# Substitutions in a minibinder for a Cellulomonas polyketide cyclase

The target is a Cellulomonas protein of the polyketide cyclase / dehydrase and lipid transport family.

Target sequence: MAPPGWVAVDLTVVCVGPETRSRLGVRMPDGSVVKVTGPVPREGTRLLREFRRAVYRPRLGTWFTARVAVEAAGRISIEVDYENAPLMEFAPEAWREDLRRFPRDPEHLPDWLRGRATPPAHRTSGGAR

Starting binder sequence: NNDKDLKVIVLVDIDGDKILKITVEVIGMPEEEKEPTKKVIKKSSKDLIKLVKELLKAVLGIN

Predicted starting complex, target first:
């Protein structure tokens, strides 16, 4: 349960292929965050995945990370990031599946994304391990 | 200074159950993609109010 006096509920969601990972917290006036243990509700995850599909842009892709803040004062902010690598690790197969679902043109495939989608057996021996 | 990263920012102002305003900023997209993206985002953001209710239930124990 959130302590009284909270200023925002913060949700971070990362989606890659079939995988969804999330972190939910409560932000307090002093800047501290009380982590909410347990899964985000299934309905919330479904809504975010529907949103992710709906905002796909041909050739550009869709977002990997969404940051949602629900402020006690009644403002909701949603920031979705199409380009920066999420901090979490996923199997190359999940990245490849995501790119099959949400194709990008080569000019919008950053090197980090190309690297994550490459199976380890196909990488050159000169690359970092 | 990081204004070239491709991202979208949505601000929704709510009074009770009513949406008062949706503001969408699209950053780092080709100019021709900005307005179509804003349109899709505004349409899709209305459904995210249900997400707000689900998050508040999970955090506050309110039904």
């Amino acid at each position: 349960m959130a302590p009284p006096g909270w200023v925002a509920v913060d949700l971070t969601v990362v989606c890659v292929g079939p995988e969804t990972r999330s972190r939910l917290g409560v932000r307090m006036p002093d800047g501290s965050v009380v982590k909410v243990t347990g899964p985000v509700p299934r309905e919330g995850t479904r809504l975010l995945r529907e949103f992710r599909r709906a905002v796909y842009r041909p050739r550009l892709g869709t977002w990997f990370t969404a940051r949602v803040a629900v402020e006690a004062a009644g403002r909701i902010s949603i920031e979705v990031d199409y380009e920066n690598a999420p901090l979490m690790e996923f199997a190359p197969e999940a990245w490849r599946e995501d790119l099959r679902r949400f194709p990008r043109d080569p000019e919008h495939l950053p090197d980090w994304l190309r690297g994550r989608a490459t199976p380890p057996a196909h990488r050159t021996s000169g690359g970092a391990r | 200074n990081n204004d070239k990263d491709l991202k979208v920012i949505v601000l929704v102002d709510i009074d009770g159950d009513k949406i008062l305003k949706i503001t969408v900023e699209v950053i780092g997209m080709p100019e021709e993609e900005k307005e179509p993206t804003k349109k899709v985002i505004k349409k899709s953001s209305k459904d995210l109010i249900k997400l707000v209710k689900e998050l508040l239930k999970a955090v506050l124990g309110i039904n």

Every structure and outcome here came from a prediction model, with nothing measured at the bench.

## 1. Valine 8 to asparagine

Changing the binder's valine 8 to asparagine made predicted binding far weaker. Val8, in the first strand, had lain against target Val80 and hydrogen-bonded to it through the backbone. The candidate could not be placed reliably on the target, perhaps because a polar amide suited this greasy spot poorly. The starting design remained the template.

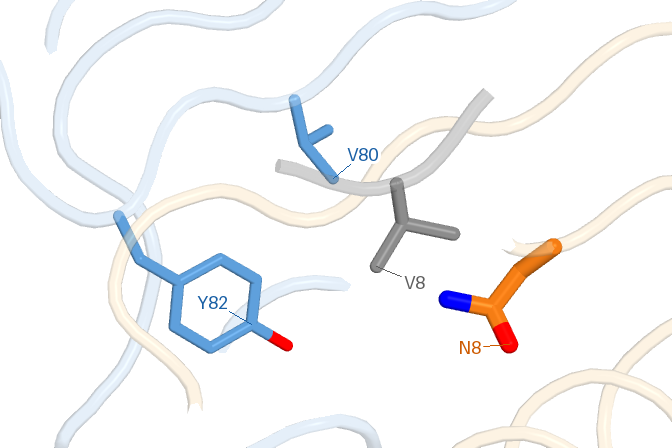
Valine 8 to asparagine, overlaid on the earlier pose near target Val80 and Tyr82, with the old side chain gray, the new one orange and target residues blue. Throughout, dashed lines are the polar contacts of just the one model drawn; the text goes by what most predictions agree on, which may be fewer bonds.

## 2. Valine 52 to tryptophan

Valine 52 to tryptophan, in the binder's helix, left computed binding about level. Both side chains rested on target Val70 and Ile76. Binder Leu51 and Leu55 gained contacts with that patch while binder Ile14 lost its own, so the larger ring seemed only to redistribute the packing. The template stood.

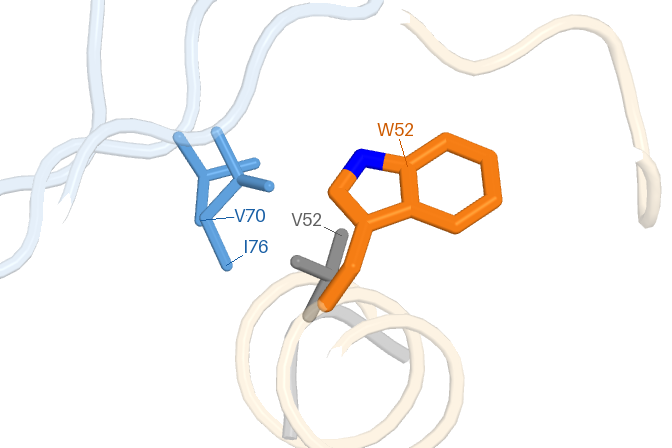
Valine 52 to tryptophan, with target Val70 and Ile76.

## 3. Leucine 60 to tyrosine

The calculation was indifferent to leucine 60 to tyrosine, near the end of the binder's helix. Leucine had leaned on target Trp6, which tyrosine only grazed. Target Val9 traded binder Val59 for binder Leu56, a possible compensation. The substitution was not kept.

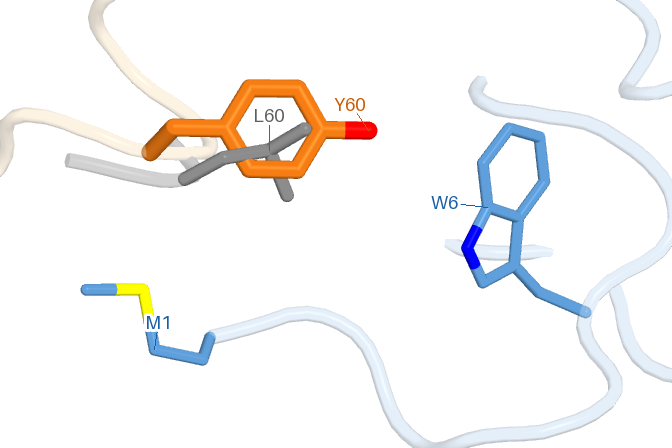
Leucine 60 to tyrosine near target Met1 and Trp6, with the old binder overlaid on the new pose.

## 4. Valine 52 to isoleucine

With valine 52 changed to isoleucine, predicted binding held steady. The binder's longer side chain met target Val68 and Ile78 in place of Val70 and Ile76. Exchanging one hydrophobic patch for another apparently earned nothing, and the template was unchanged.

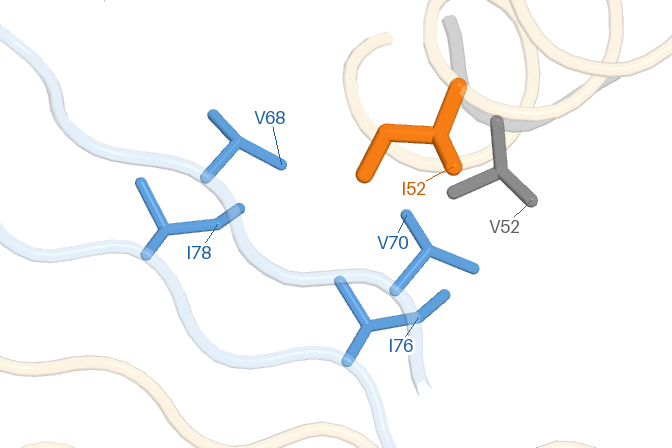
Valine 52 to isoleucine, with target Val68, Val70, Ile76 and Ile78.

## 5. Glutamate 33 to arginine

Glutamate 33 to arginine was strongly disfavored by the calculation. Early in the binder's helix, Glu33 had formed salt bridges with target Arg57 and Arg59 and touched target Leu60. The candidate had no dependable pose and was dropped. Reversing the charge probably turned attraction to this basic loop into repulsion.

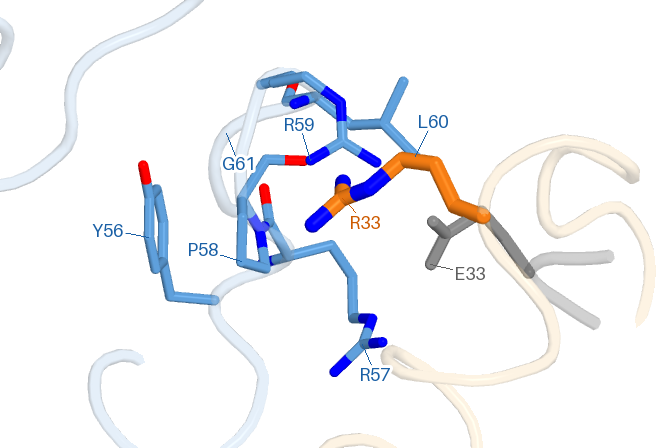
Glutamate 33 to arginine, overlaid on the earlier pose beside the target stretch from Tyr56 to Gly61.

## 6. Valine 52 to serine

Computed binding went up with valine 52 to serine, and this candidate became the template. Serine still touched target Val70 and Ile76, while neighboring binder Leu51 gained target Val68. Since tryptophan and isoleucine had brought no benefit, a smaller residue may have let the helix settle more comfortably.

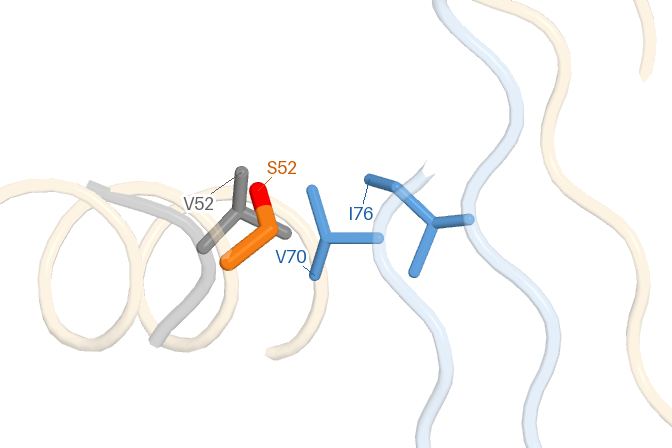
Valine 52 to serine, with target Val70 and Ile76.

## 7. Proline 36 to glutamate

Proline 36 to glutamate outperformed the template in silico and was carried forward alongside Ser52. The binder's proline had hardly reached target Arg57, whereas glutamate lay against it. No salt bridge was seen, but negative charge near the basic loop plausibly helped, as might restoring a backbone hydrogen-bond donor to the helix.

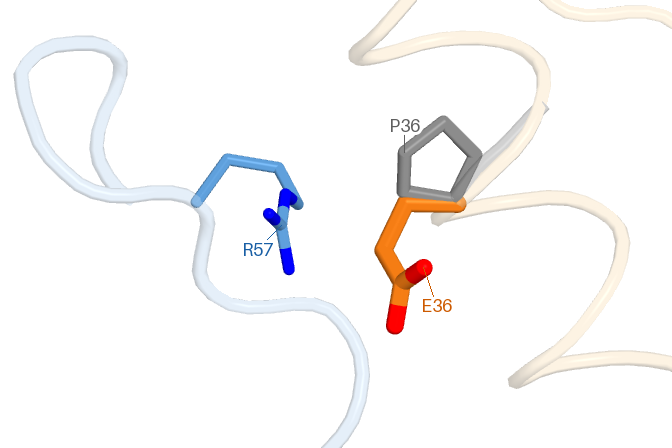
Proline 36 to glutamate, with target Arg57.

## 8. Leucine 11 to isoleucine

Leucine 11 to isoleucine, in the binder's first strand, made no real difference to predicted binding. Leucine had touched target Arg75 and Ser77, and isoleucine kept only Arg75. The serine contact therefore looked dispensable. The template retained leucine.

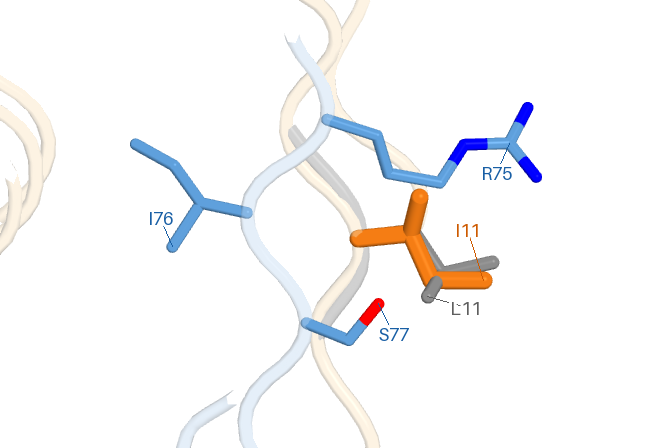
Leucine 11 to isoleucine, with target Arg75, Ile76 and Ser77.

## 9. Serine 44 to leucine

Serine 44 to leucine was expected neither to help nor to hurt. In the template, this binder helix residue only brushed target Phe51, while leucine packed against the ring. The contacts did not explain why that sensible hydrophobic pairing gained nothing. Serine stayed.

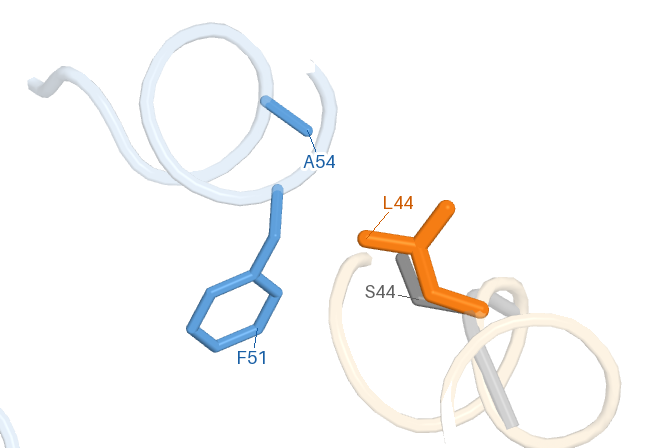
Serine 44 to leucine, with target Phe51 and Ala54.

## 10. Glutamate 54 to aspartate

Shortening the binder's glutamate 54 to aspartate sent computed binding down. Glutamate had rested against target Glu43 despite their shared charge. Aspartate lost that packing and left its charge close to Glu43, probably because the shorter side chain had less freedom to turn away. The candidate was set aside.

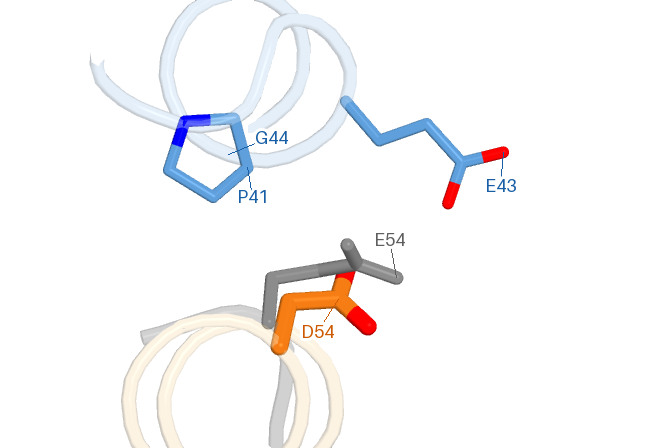
Glutamate 54 to aspartate, with target Pro41, Glu43 and Gly44.

## 11. Valine 10 to tyrosine

Valine 10 to tyrosine underperformed by a wide margin in silico. This residue in the binder's first strand kept its backbone hydrogen bonding with target Ile78, and the ring added packing there. Elsewhere, binder Met29 lost target Arg57 and binder Val59 lost target Val36. The ring may have crowded the paired strands, though the contacts hardly accounted for so large a drop. Valine was retained.

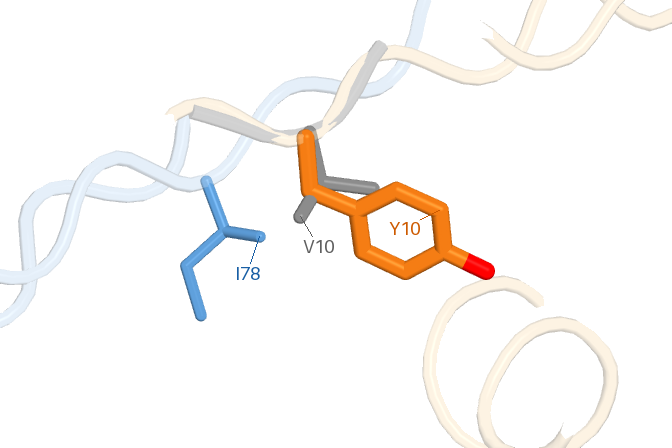
Valine 10 to tyrosine, with target Ile78.

## 12. Leucine 60 to valine

Predicted binding was much the same after leucine 60 to valine. The smaller binder residue still reached target Trp6, although binder Val59 lost target Val26. Taken with the tyrosine result, this suggested a tolerant position at the helix end. The template did not change.

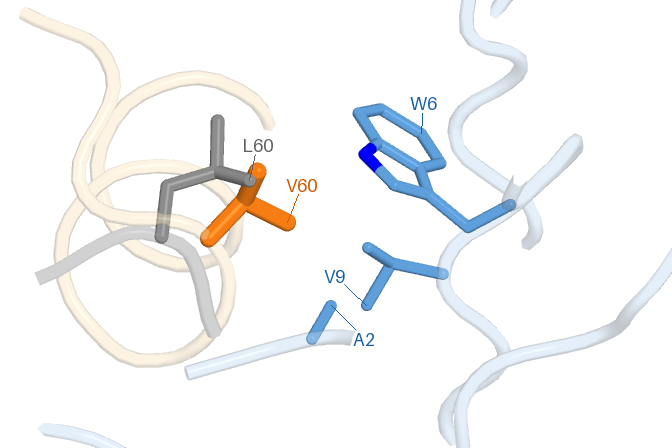
Leucine 60 to valine, with target Ala2, Trp6 and Val9.

## 13. Isoleucine 41 to leucine

The calculation disfavored isoleucine 41 to leucine. From the binder's helix, isoleucine had spanned target Phe51 and Val55, but leucine reached only Phe51. These side chains are equal in size and branch differently, so shape was the likely issue. Isoleucine stayed in the template.

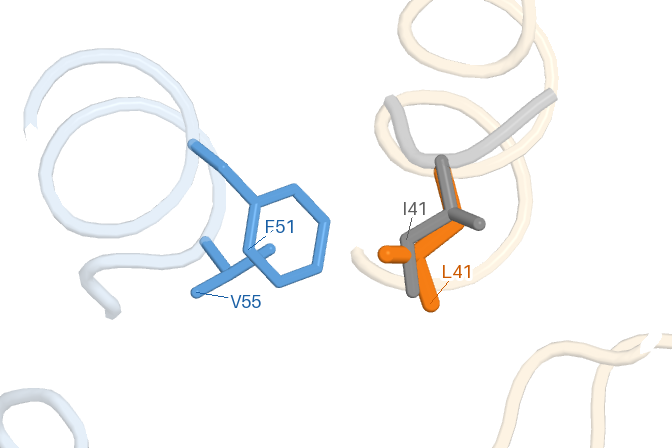
Isoleucine 41 to leucine, with target Phe51 and Val55.

## 14. Valine 8 to tyrosine

For valine 8 to tyrosine, predicted binding was much weaker. Tyrosine preserved the backbone pairing and packing with target Val80 and also reached target Val55 and Tyr82. However, binder Met29 lost target Tyr82 and Arg57, and binder Lys7 lost target Asp81. Together with the asparagine result, this suggested that the site needed something both compact and nonpolar. The candidate was discarded.

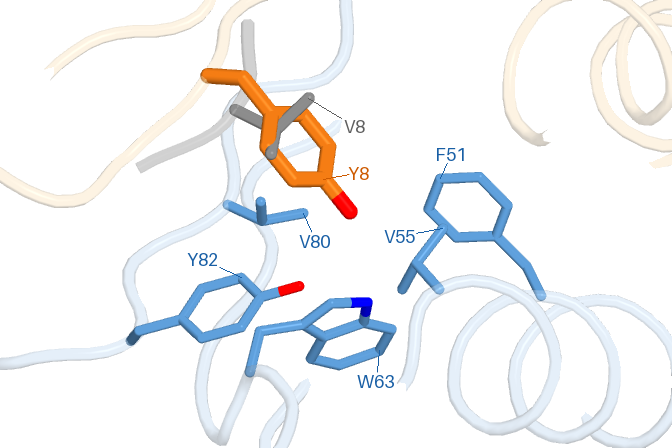
Valine 8 to tyrosine, with target Phe51, Val55, Trp63, Val80 and Tyr82.

## 15. Aspartate 47 to leucine

Aspartate 47 to leucine neither raised nor lowered computed binding appreciably. The binder's helical aspartate had touched target Leu47 and sat near the like charge of target Glu50. Leucine removed that charge and packed against both residues and target Phe51. The contacts left the lack of benefit unexplained, and the substitution was not adopted.

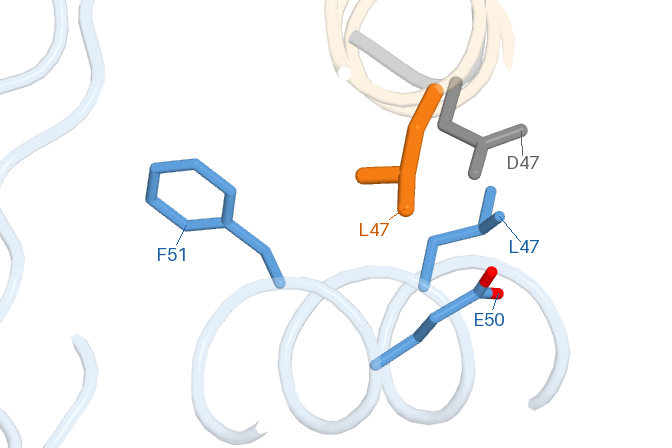
Aspartate 47 to leucine, with target Leu47, Glu50 and Phe51.

## 16. Leucine 55 to proline

Leucine 55 to proline was expected to hurt binding. Proline kept the contact with target Leu11 and added target Val9 and Val70, but binder Lys50, Val59 and Leu60 each lost a partner. Proline cannot donate a backbone hydrogen bond, so it probably distorted this part of the helix. The template kept leucine.

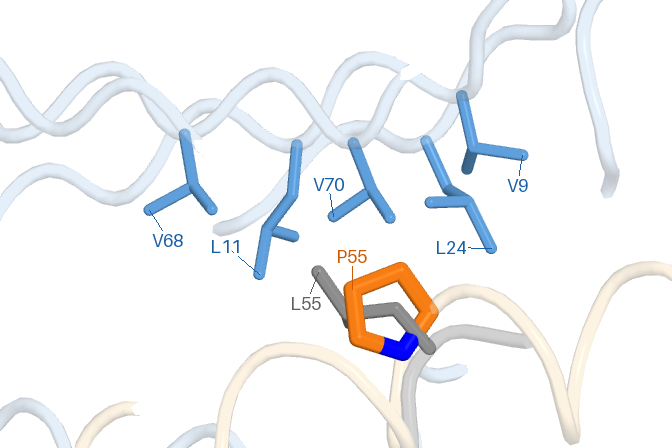
Leucine 55 to proline, with target Val9, Leu11, Leu24, Val68 and Val70.

## 17. Aspartate 13 to proline

Predicted binding grew stronger with aspartate 13 to proline, which joined Ser52 and Glu36 in the template. Asp13, in the binder's first strand, had formed a salt bridge with target Arg75. Proline made no lasting target contact, and the pose shifted.

Binder Leu6 left target Tyr82 and Glu83, while binder Lys4 gained a salt bridge with target Glu79. The binder's second strand now paired with the target strand from Ile76 to Tyr82. Proline may have discouraged first-strand pairing and so promoted this alternative.

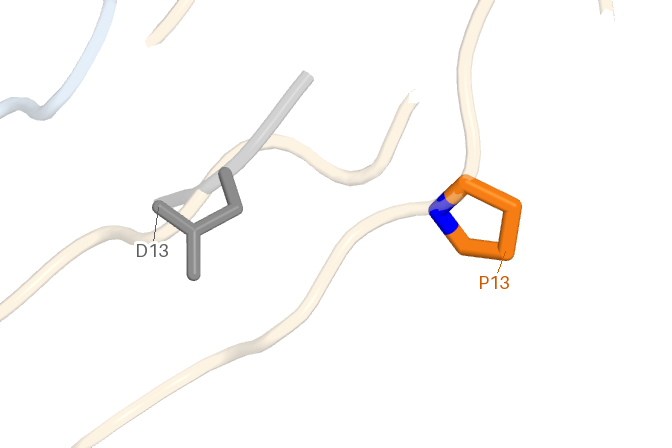
Aspartate 13 to proline, with the old binder overlaid on the new pose and no target residue near enough to draw.

## 18. Valine 40 to tyrosine

Valine 40 to tyrosine performed on a par with the template in silico. The binder's helical valine had sat against target Ala54 and Val55, whereas tyrosine merely skimmed those residues and Arg57. Close packing here seemed not to be essential. Valine was kept.

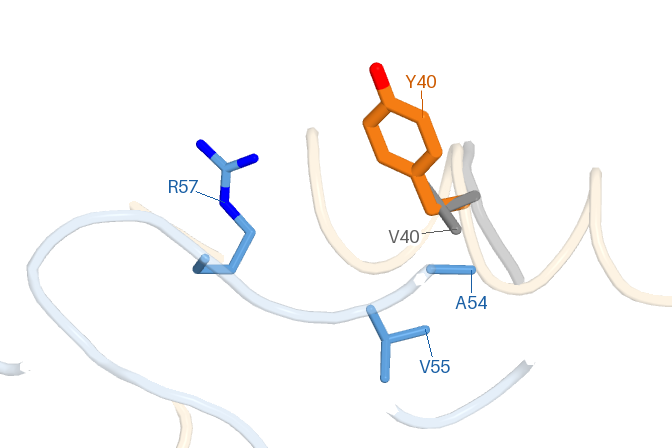
Valine 40 to tyrosine, with target Ala54, Val55 and Arg57.

## 19. Lysine 21 to isoleucine

Computed binding barely moved with lysine 21 to isoleucine, in the binder's second strand. Both residues lay against target Arg75 and made backbone hydrogen bonds with target Ile76. The position probably contributed mainly through its backbone, and the template kept lysine.

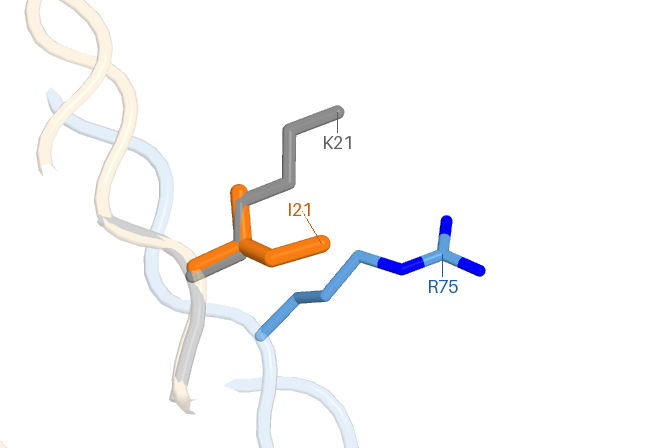
Lysine 21 to isoleucine, with target Arg75.

## What the predictions favor

The best design was candidate 17, combining valine 52 to serine, proline 36 to glutamate and aspartate 13 to proline. Its predicted binding was far stronger than the starting design's, and its interface was modelled with confidence.

Final binder sequence: NNDKDLKVIVLVPIDGDKILKITVEVIGMPEEEKEETKKVIKKSSKDLIKLSKELLKAVLGIN

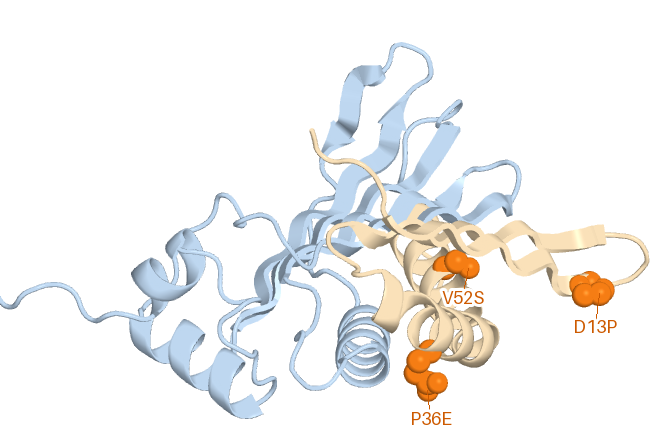
The final complex, with the target pale blue, the binder pale orange and the side chains that differ from the start as orange spheres.

The predictions favored a binder strand paired with the target's backbone at Ile76, Ile78, Val80 and Tyr82. In the final pose, binder residues 21, 23, 25 and 27 supplied the hydrogen bonds, and Leu20, Ile22, Val24 and Val26 supplied aliphatic packing. Pro13 was favored despite lying out of contact. In the earlier pose, valine was preferred to tyrosine at binder positions 8 and 10, and to asparagine at 8.

Beside the strand, the modelled interface relied on a helix with a hydrophobic face. Binder Ile41 and Leu48 covered target Phe51, binder Leu51 met target Leu47, Leu48 and Val68, and binder Leu55 met target Leu11. Binder Val59 reached target Val9, Leu24 and Val26. The calculation preferred isoleucine to leucine at binder position 41 and a small serine at 52, while larger or greasier residues at 40, 44, 47 and 60 brought no gain.

For charge, the predictions favored glutamates at binder positions 33 and 36, facing the target's Arg57 loop, and glutamate over aspartate at 54, beside target Glu43. They argued against positive charge facing that basic loop, proline at helix position 55, and bulky rings crowded into the strand pairing.